# A minibinder against bacterial guanylate kinase

The target is a bacterial guanylate kinase.

Target sequence: MKGKIFVISAPSGTGKTTIQKLLLEAIPSLKSITTCTTRKPRIGEKNGIDYKFLTEKDFKEKIKNGEFLEYANVYGNFYGTPKKEVMEKLKKGENVLLVIDTQGGMSVKKIFPDAILIGILPPSAKEQEKRLKKRGDVSKEEIKRRLEAAKEERKTLLKYYNYRVINKEIKETVEKIKKFIEKLLEKGVKK

Starting binder sequence: MRRRLARILERAIRRAARMSARERRRLLRRLRREVRRFDPEDAPMMLNAIREAERDPSRFRQALLIVLVQIEDALEEERRRQ

Here is the predicted structure of the unmutated complex.
């Protein structure tokens, strides 16, 4: 268990998939885990790549068998992190990046107290709304739901998380998080 | 003020394994006072890290790094405005 866990939590409409991709490219020693979900695939998503898409029955069976490091219900869908893959990477001394909601982040922190929790915040609720509307593929009702949930997530971030970035420009956000992660991976004084 | 605090943290990070429990607690108390002067949205993040180190000494070095990065962010932002 020499590797570290970094958690990124961000509301919908932040571009967290793009941020994750850019971070993994910029920090080769940082490894991802494919999350399990009961959410149906969106157009263009592939099973085993974007998510491991499971039925609720299969997901609940994996809960019973203790196969998740953490899991949560987010907006009516389950998300879970496969325990085995995380543990295998940490044992090899690899660092793991988890992109999960604040519920999952708190669960990971409870099990791994030295996990580093990173929050990404929109500049404002109004700016988040503009970004969601520009996509054109999110309903008005879903935009409202996501904005309301982000309010509660922001409270959790301020109360419990270790680092926050205001997401004005994705490349600047990635640069700040990259520098933060690299700093935390630096070793202290050598013998 | 911030530059001085950053230097103190850099030195403490290098010495972390050799610091006594009393020295660590003294530094954490000082950090708690100093971080109150930061942006109200950044200070809670630093306080969270300090609290973690107060509860568990093995997280002391990690807490110093978290606080240092946020001080460095603040210093960089000051330079951009100048």

Every structure and binding change here comes from a computational model judging predicted interfaces, and none is measured.

## Binder helix 3 beside target L158

P44S replaces a proline in binder helix 3 that only grazes target L158. Does it weaken binding relative to the reference, our best design so far and for now the starting one?

Result: No, predicted binding is stronger, and this variant becomes the reference. S44 still only grazes L158, but binder E41 now packs against that leucine. Removing proline may let the helix settle more favorably.

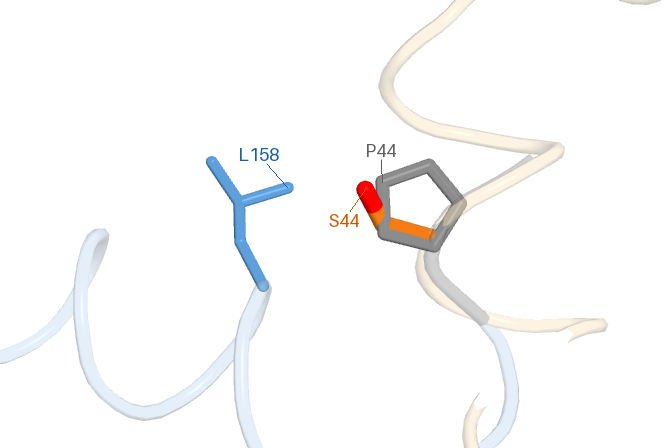
P44S beside target L158, with the old side chain gray, the new one orange and target residues blue. Only one of the repeated predictions is pictured each time, with dashes for its possible hydrogen bonds; the text goes by what most predictions agree on, which may be fewer bonds.

One turn along, N48 hydrogen-bonds to the backbone of target L158, K159 and Y161, where a helix ends, and rests on Y160. Would you expect N48Q to help the binder engage?

Result: No, it is predicted to hinder engagement greatly, so N48 stays. Glutamine keeps the Y160 contact but loses all three hydrogen bonds. One extra methylene probably carries the amide out of position.

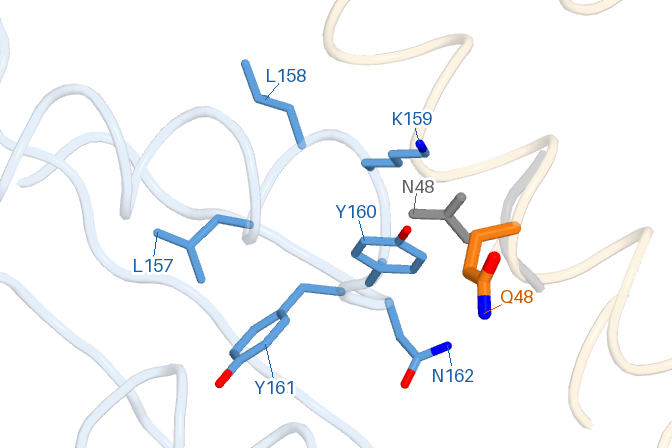
N48Q with target residues L157 through N162.

## Polar contacts on both helices

In binder helix 4, L68 brushes target K183. After L68E, how does the variant compare with the reference?

Result: It is predicted to bind comparably and is not kept. Glutamate packs on K183 and forms a salt bridge with it. Water may compete well enough for these charges to cancel any benefit.

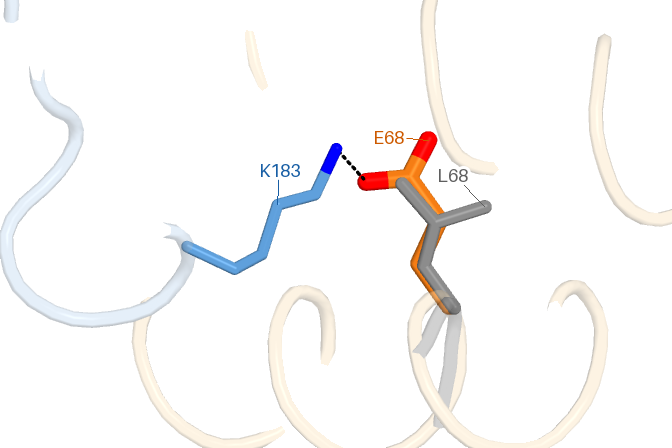
L68E facing target K183.

The next variant pairs E41Y with E52Q, both in helix 3. E41 forms salt bridges with target R154 and R164 and packs on L158 and R164, while E52 pairs with target K109 and hydrogen-bonds to N162. Is this a weaker binder?

Result: Yes, far weaker in the model, and both mutations are dropped. Y41 packs on target L121, L158 and R164, and Q52 retains the N162 bond, but all three salt bridges disappear. Lost charge pairing is a likely cause, though we cannot divide the blame between the mutations.

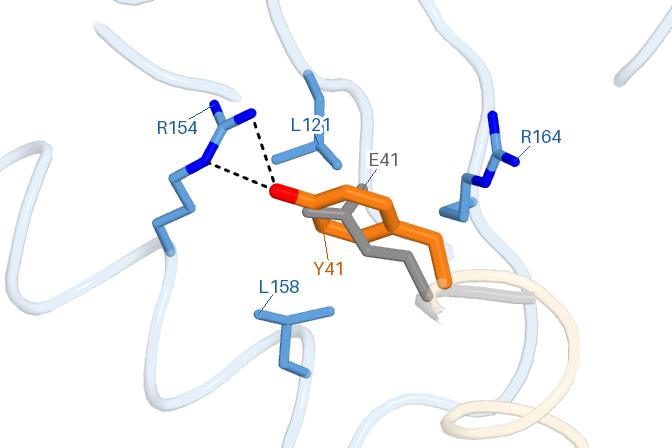
E41Y with target L121, R154, L158 and R164.

N48D swaps the amide that bonds to the target backbone for a carboxylate of similar size. Should that help engagement?

Result: No, predicted binding is much worse, and N48 remains. The model finds no reliable arrangement of the complex, so there are no new contacts to read. Aspartate lacks asparagine's hydrogen-bond donor and would plausibly be repelled by backbone carbonyls.

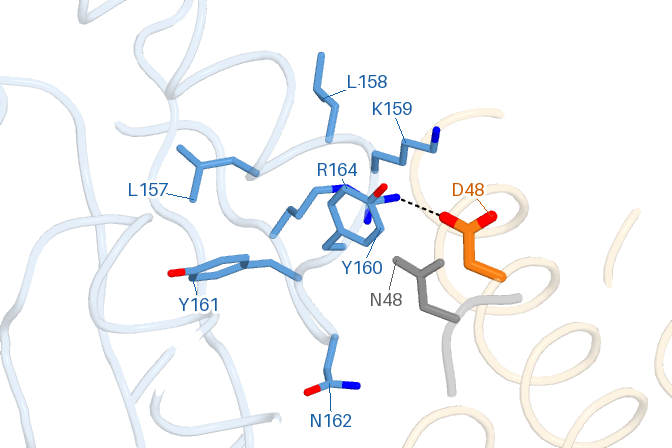
N48D with target L157 through N162 and R164.

## Helix 4 along target Y163 and L184

Binder Q70 lies against target Y163. How does the shorter amide of Q70N fare against the reference?

Result: It is predicted to bind better and becomes the reference. N70 hydrogen-bonds to the backbone of target N162, although the salt bridge from binder E72 to target K183 is lost. The shorter reach may suit that backbone, but Q70 makes the same bond in the starting design, so this explanation is tentative.

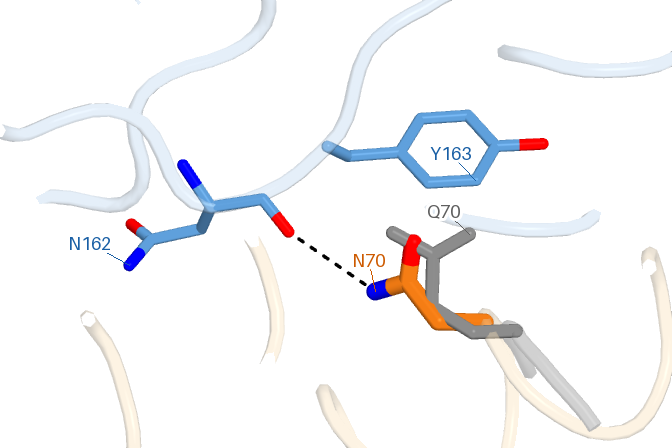
Q70N beside target N162 and Y163.

Binder L65 packs on target L184. Does trimming it with L65A weaken binding?

Result: No, predicted binding is equivalent, and the reference keeps leucine. Alanine still touches L184, suggesting that a small side chain suffices here.

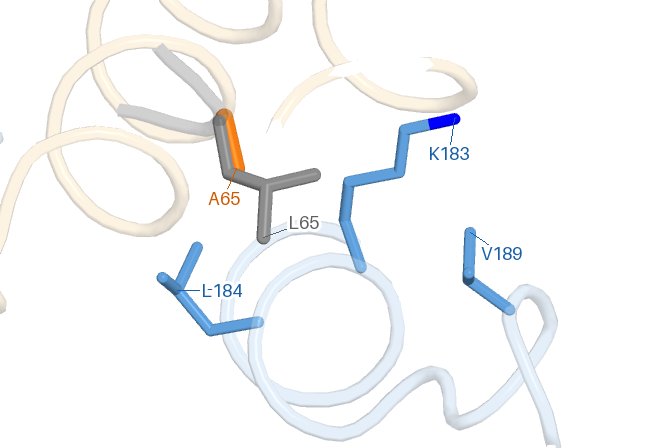
L65A with target K183, L184 and V189.

## The target surface around Y160, K109 and E172

N48F puts an aromatic ring where the binder's asparagine bonds to the target backbone and touches Y160. Would you expect it to help?

Result: No, modelled binding suffers badly, and the mutation is discarded. F48 packs on target K109 and Y160 but cannot make the three hydrogen bonds. Binder S44 picks up one to the L158 backbone, apparently too little to compensate.

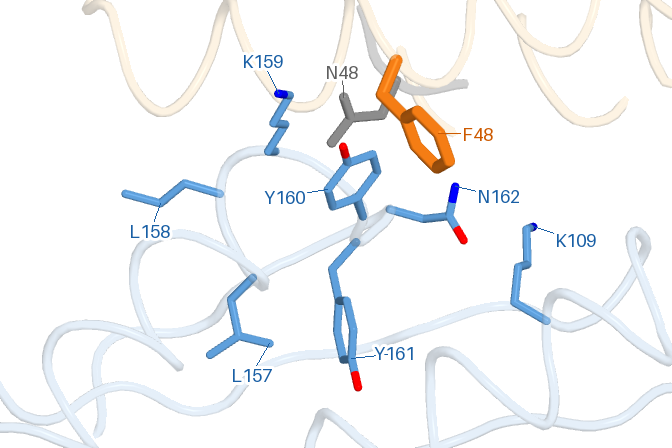
N48F with target K109 and L157 through N162.

Now E52Q comes with R80E. Binder E52 contacts target K109 and N162, while R80, in helix 4, forms a salt bridge with target E172 and sits near the like-charged K176. How does this pair compare with the reference?

Result: Its predicted binding is far worse, and neither mutation is kept. Q52 hardly reaches K109 or N162, and E80 has no stable partner. Both heavily penalized pairs contain E52Q, which casts suspicion on losing the K109 salt bridge, but that mutation is never tested alone.

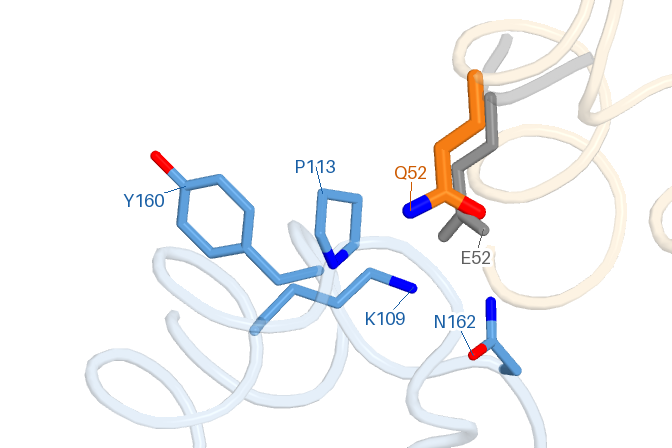
E52Q with target K109, P113, Y160 and N162.

N48S offers a small hydroxyl in place of the binder amide that holds three target backbone positions. Is binding weaker?

Result: Yes, it is predicted to be plainly weaker, though less so than with glutamine, aspartate or phenylalanine. N48 stays. Serine bonds only to the backbone of target Y160, so the site seems to need both asparagine's length and its amide.

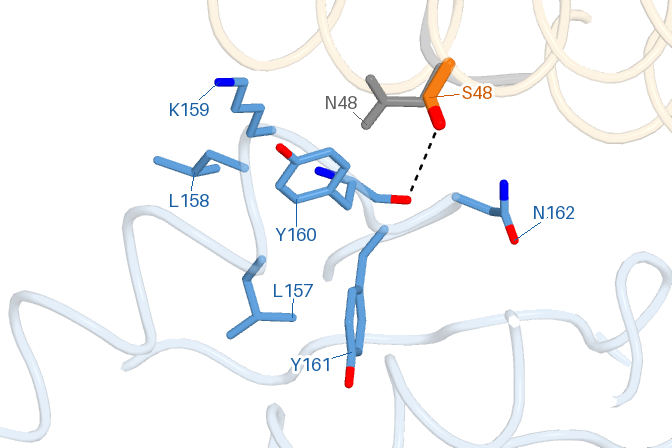
N48S with target residues L157 through N162.

## Packing surfaces near target Y161, P113 and L184

M45F and R59L arrive together. In helix 3, M45 lies against target L158 and Y161 through R164. In helix 4, R59 packs on target P113 and D114, bonds to the P113 backbone and sits near the positive K109. Should the pair help engagement?

Result: Yes, the model expects it to, and this variant becomes the reference. F45 keeps methionine's contacts and adds target L157. L59 retains the packing, giving up both the hydrogen bond and the clash of charges, and binder R61 gains a salt bridge to target E186. Fuller packing, reduced repulsion or both could explain the gain.

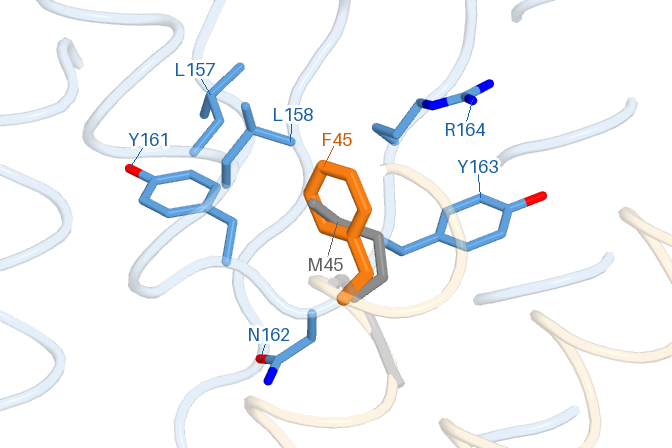
M45F with target L157, L158 and Y161 through R164.

Binder L65 now touches both target L184 and E186. How does L65M compare?

Result: Predicted binding is comparable, so leucine stays. Methionine contacts only L184, and binder R61 loses its bridge to E186. As with alanine, keeping some nonpolar contact with L184 seems enough.

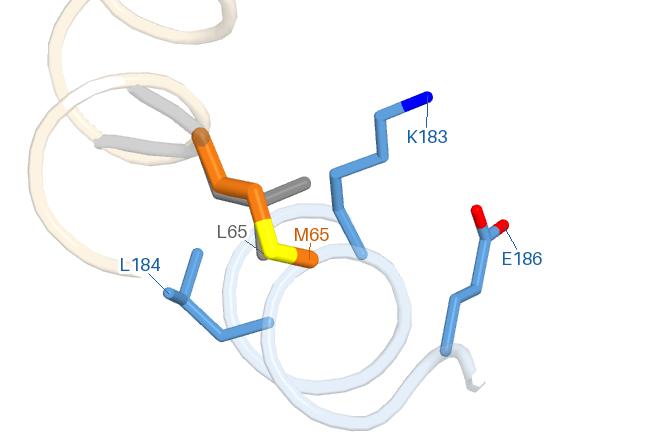
L65M with target K183, L184 and E186.

## Salt bridges to target E172 and R164

R80K keeps the positive charge at the binder position that pairs with target E172 near K176. Does it weaken binding?

Result: No, the two are equivalent in the model, and R80 is retained. Lysine scarcely reaches E172, suggesting that this salt bridge contributes little overall.

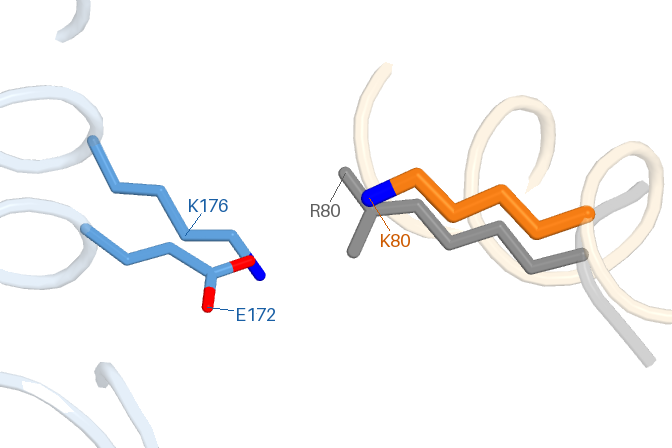
R80K near target E172 and K176.

In binder helix 3, D42 forms a salt bridge with target R164. Would you expect D42Y to help?

Result: No, predicted engagement seems unaffected, and the reference stands. Tyrosine hydrogen-bonds to R164 and packs against it, which may make up for the lost charge.

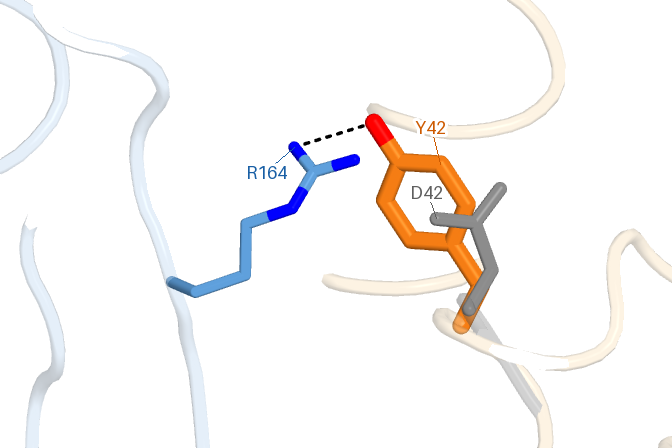
D42Y beside target R164.

D42N removes the same charge opposite target R164, and is paired with L68V, which shortens a binder side chain now resting on target K183. How does this variant compare?

Result: It is predicted to bind comparably and is not adopted. N42 hydrogen-bonds to R164, while V68 makes only glancing contact with K183. Binder E77 and E10 gain salt bridges to target R164 and K183, respectively, which may offset the losses.

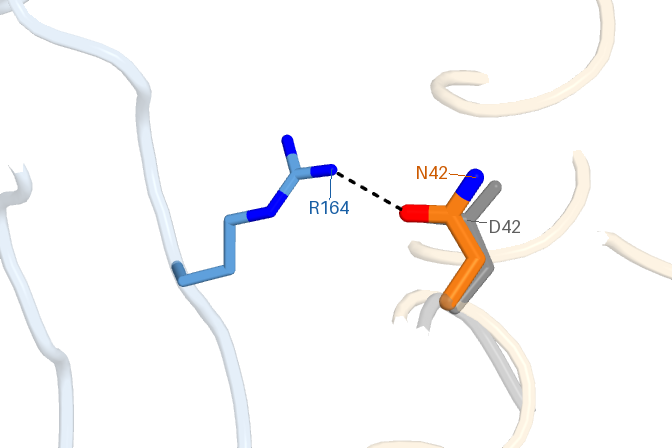
D42N beside target R164.

## The whole interface

The best design carries P44S, M45F, R59L and Q70N, and is predicted to bind far better than the starting one.

Its sequence: MRRRLARILERAIRRAARMSARERRRLLRRLRREVRRFDPEDASFMLNAIREAERDPSLFRQALLIVLVNIEDALEEERRRQ

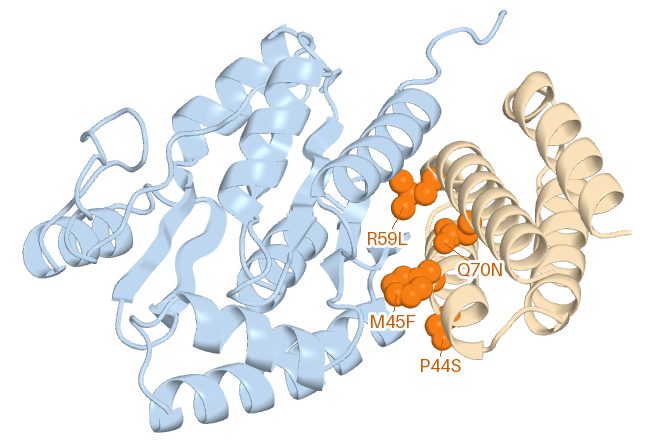
The final complex, with the target pale blue, the binder pale orange and side chains that differ from the start as orange spheres.

What does this target want from a binder? Above all, the predictions favor asparagine at binder position 48, bonding to the backbone of target L158, K159 and Y161. The longer, smaller, acidic and aromatic replacements all do worse. They also favor serine over proline at 44 and asparagine over glutamine at 70, beside target N162.

For packing, the model prefers F45 against target L157, L158 and Y161 through R164, together with L59 on P113 and D114, although these are supported only as a pair. Binder I66 and V69 supply nonpolar contact around target F180 but are untested.

The predictions also favor keeping binder E41 opposite target R154 and R164, and E52 opposite K109. Avoid neutralizing both, or combining E52Q with a charge reversal at 80. Positions 42, 65 and 68 tolerate the substitutions tried, as 80 does lysine, and an extra salt bridge from 68 brings no predicted gain.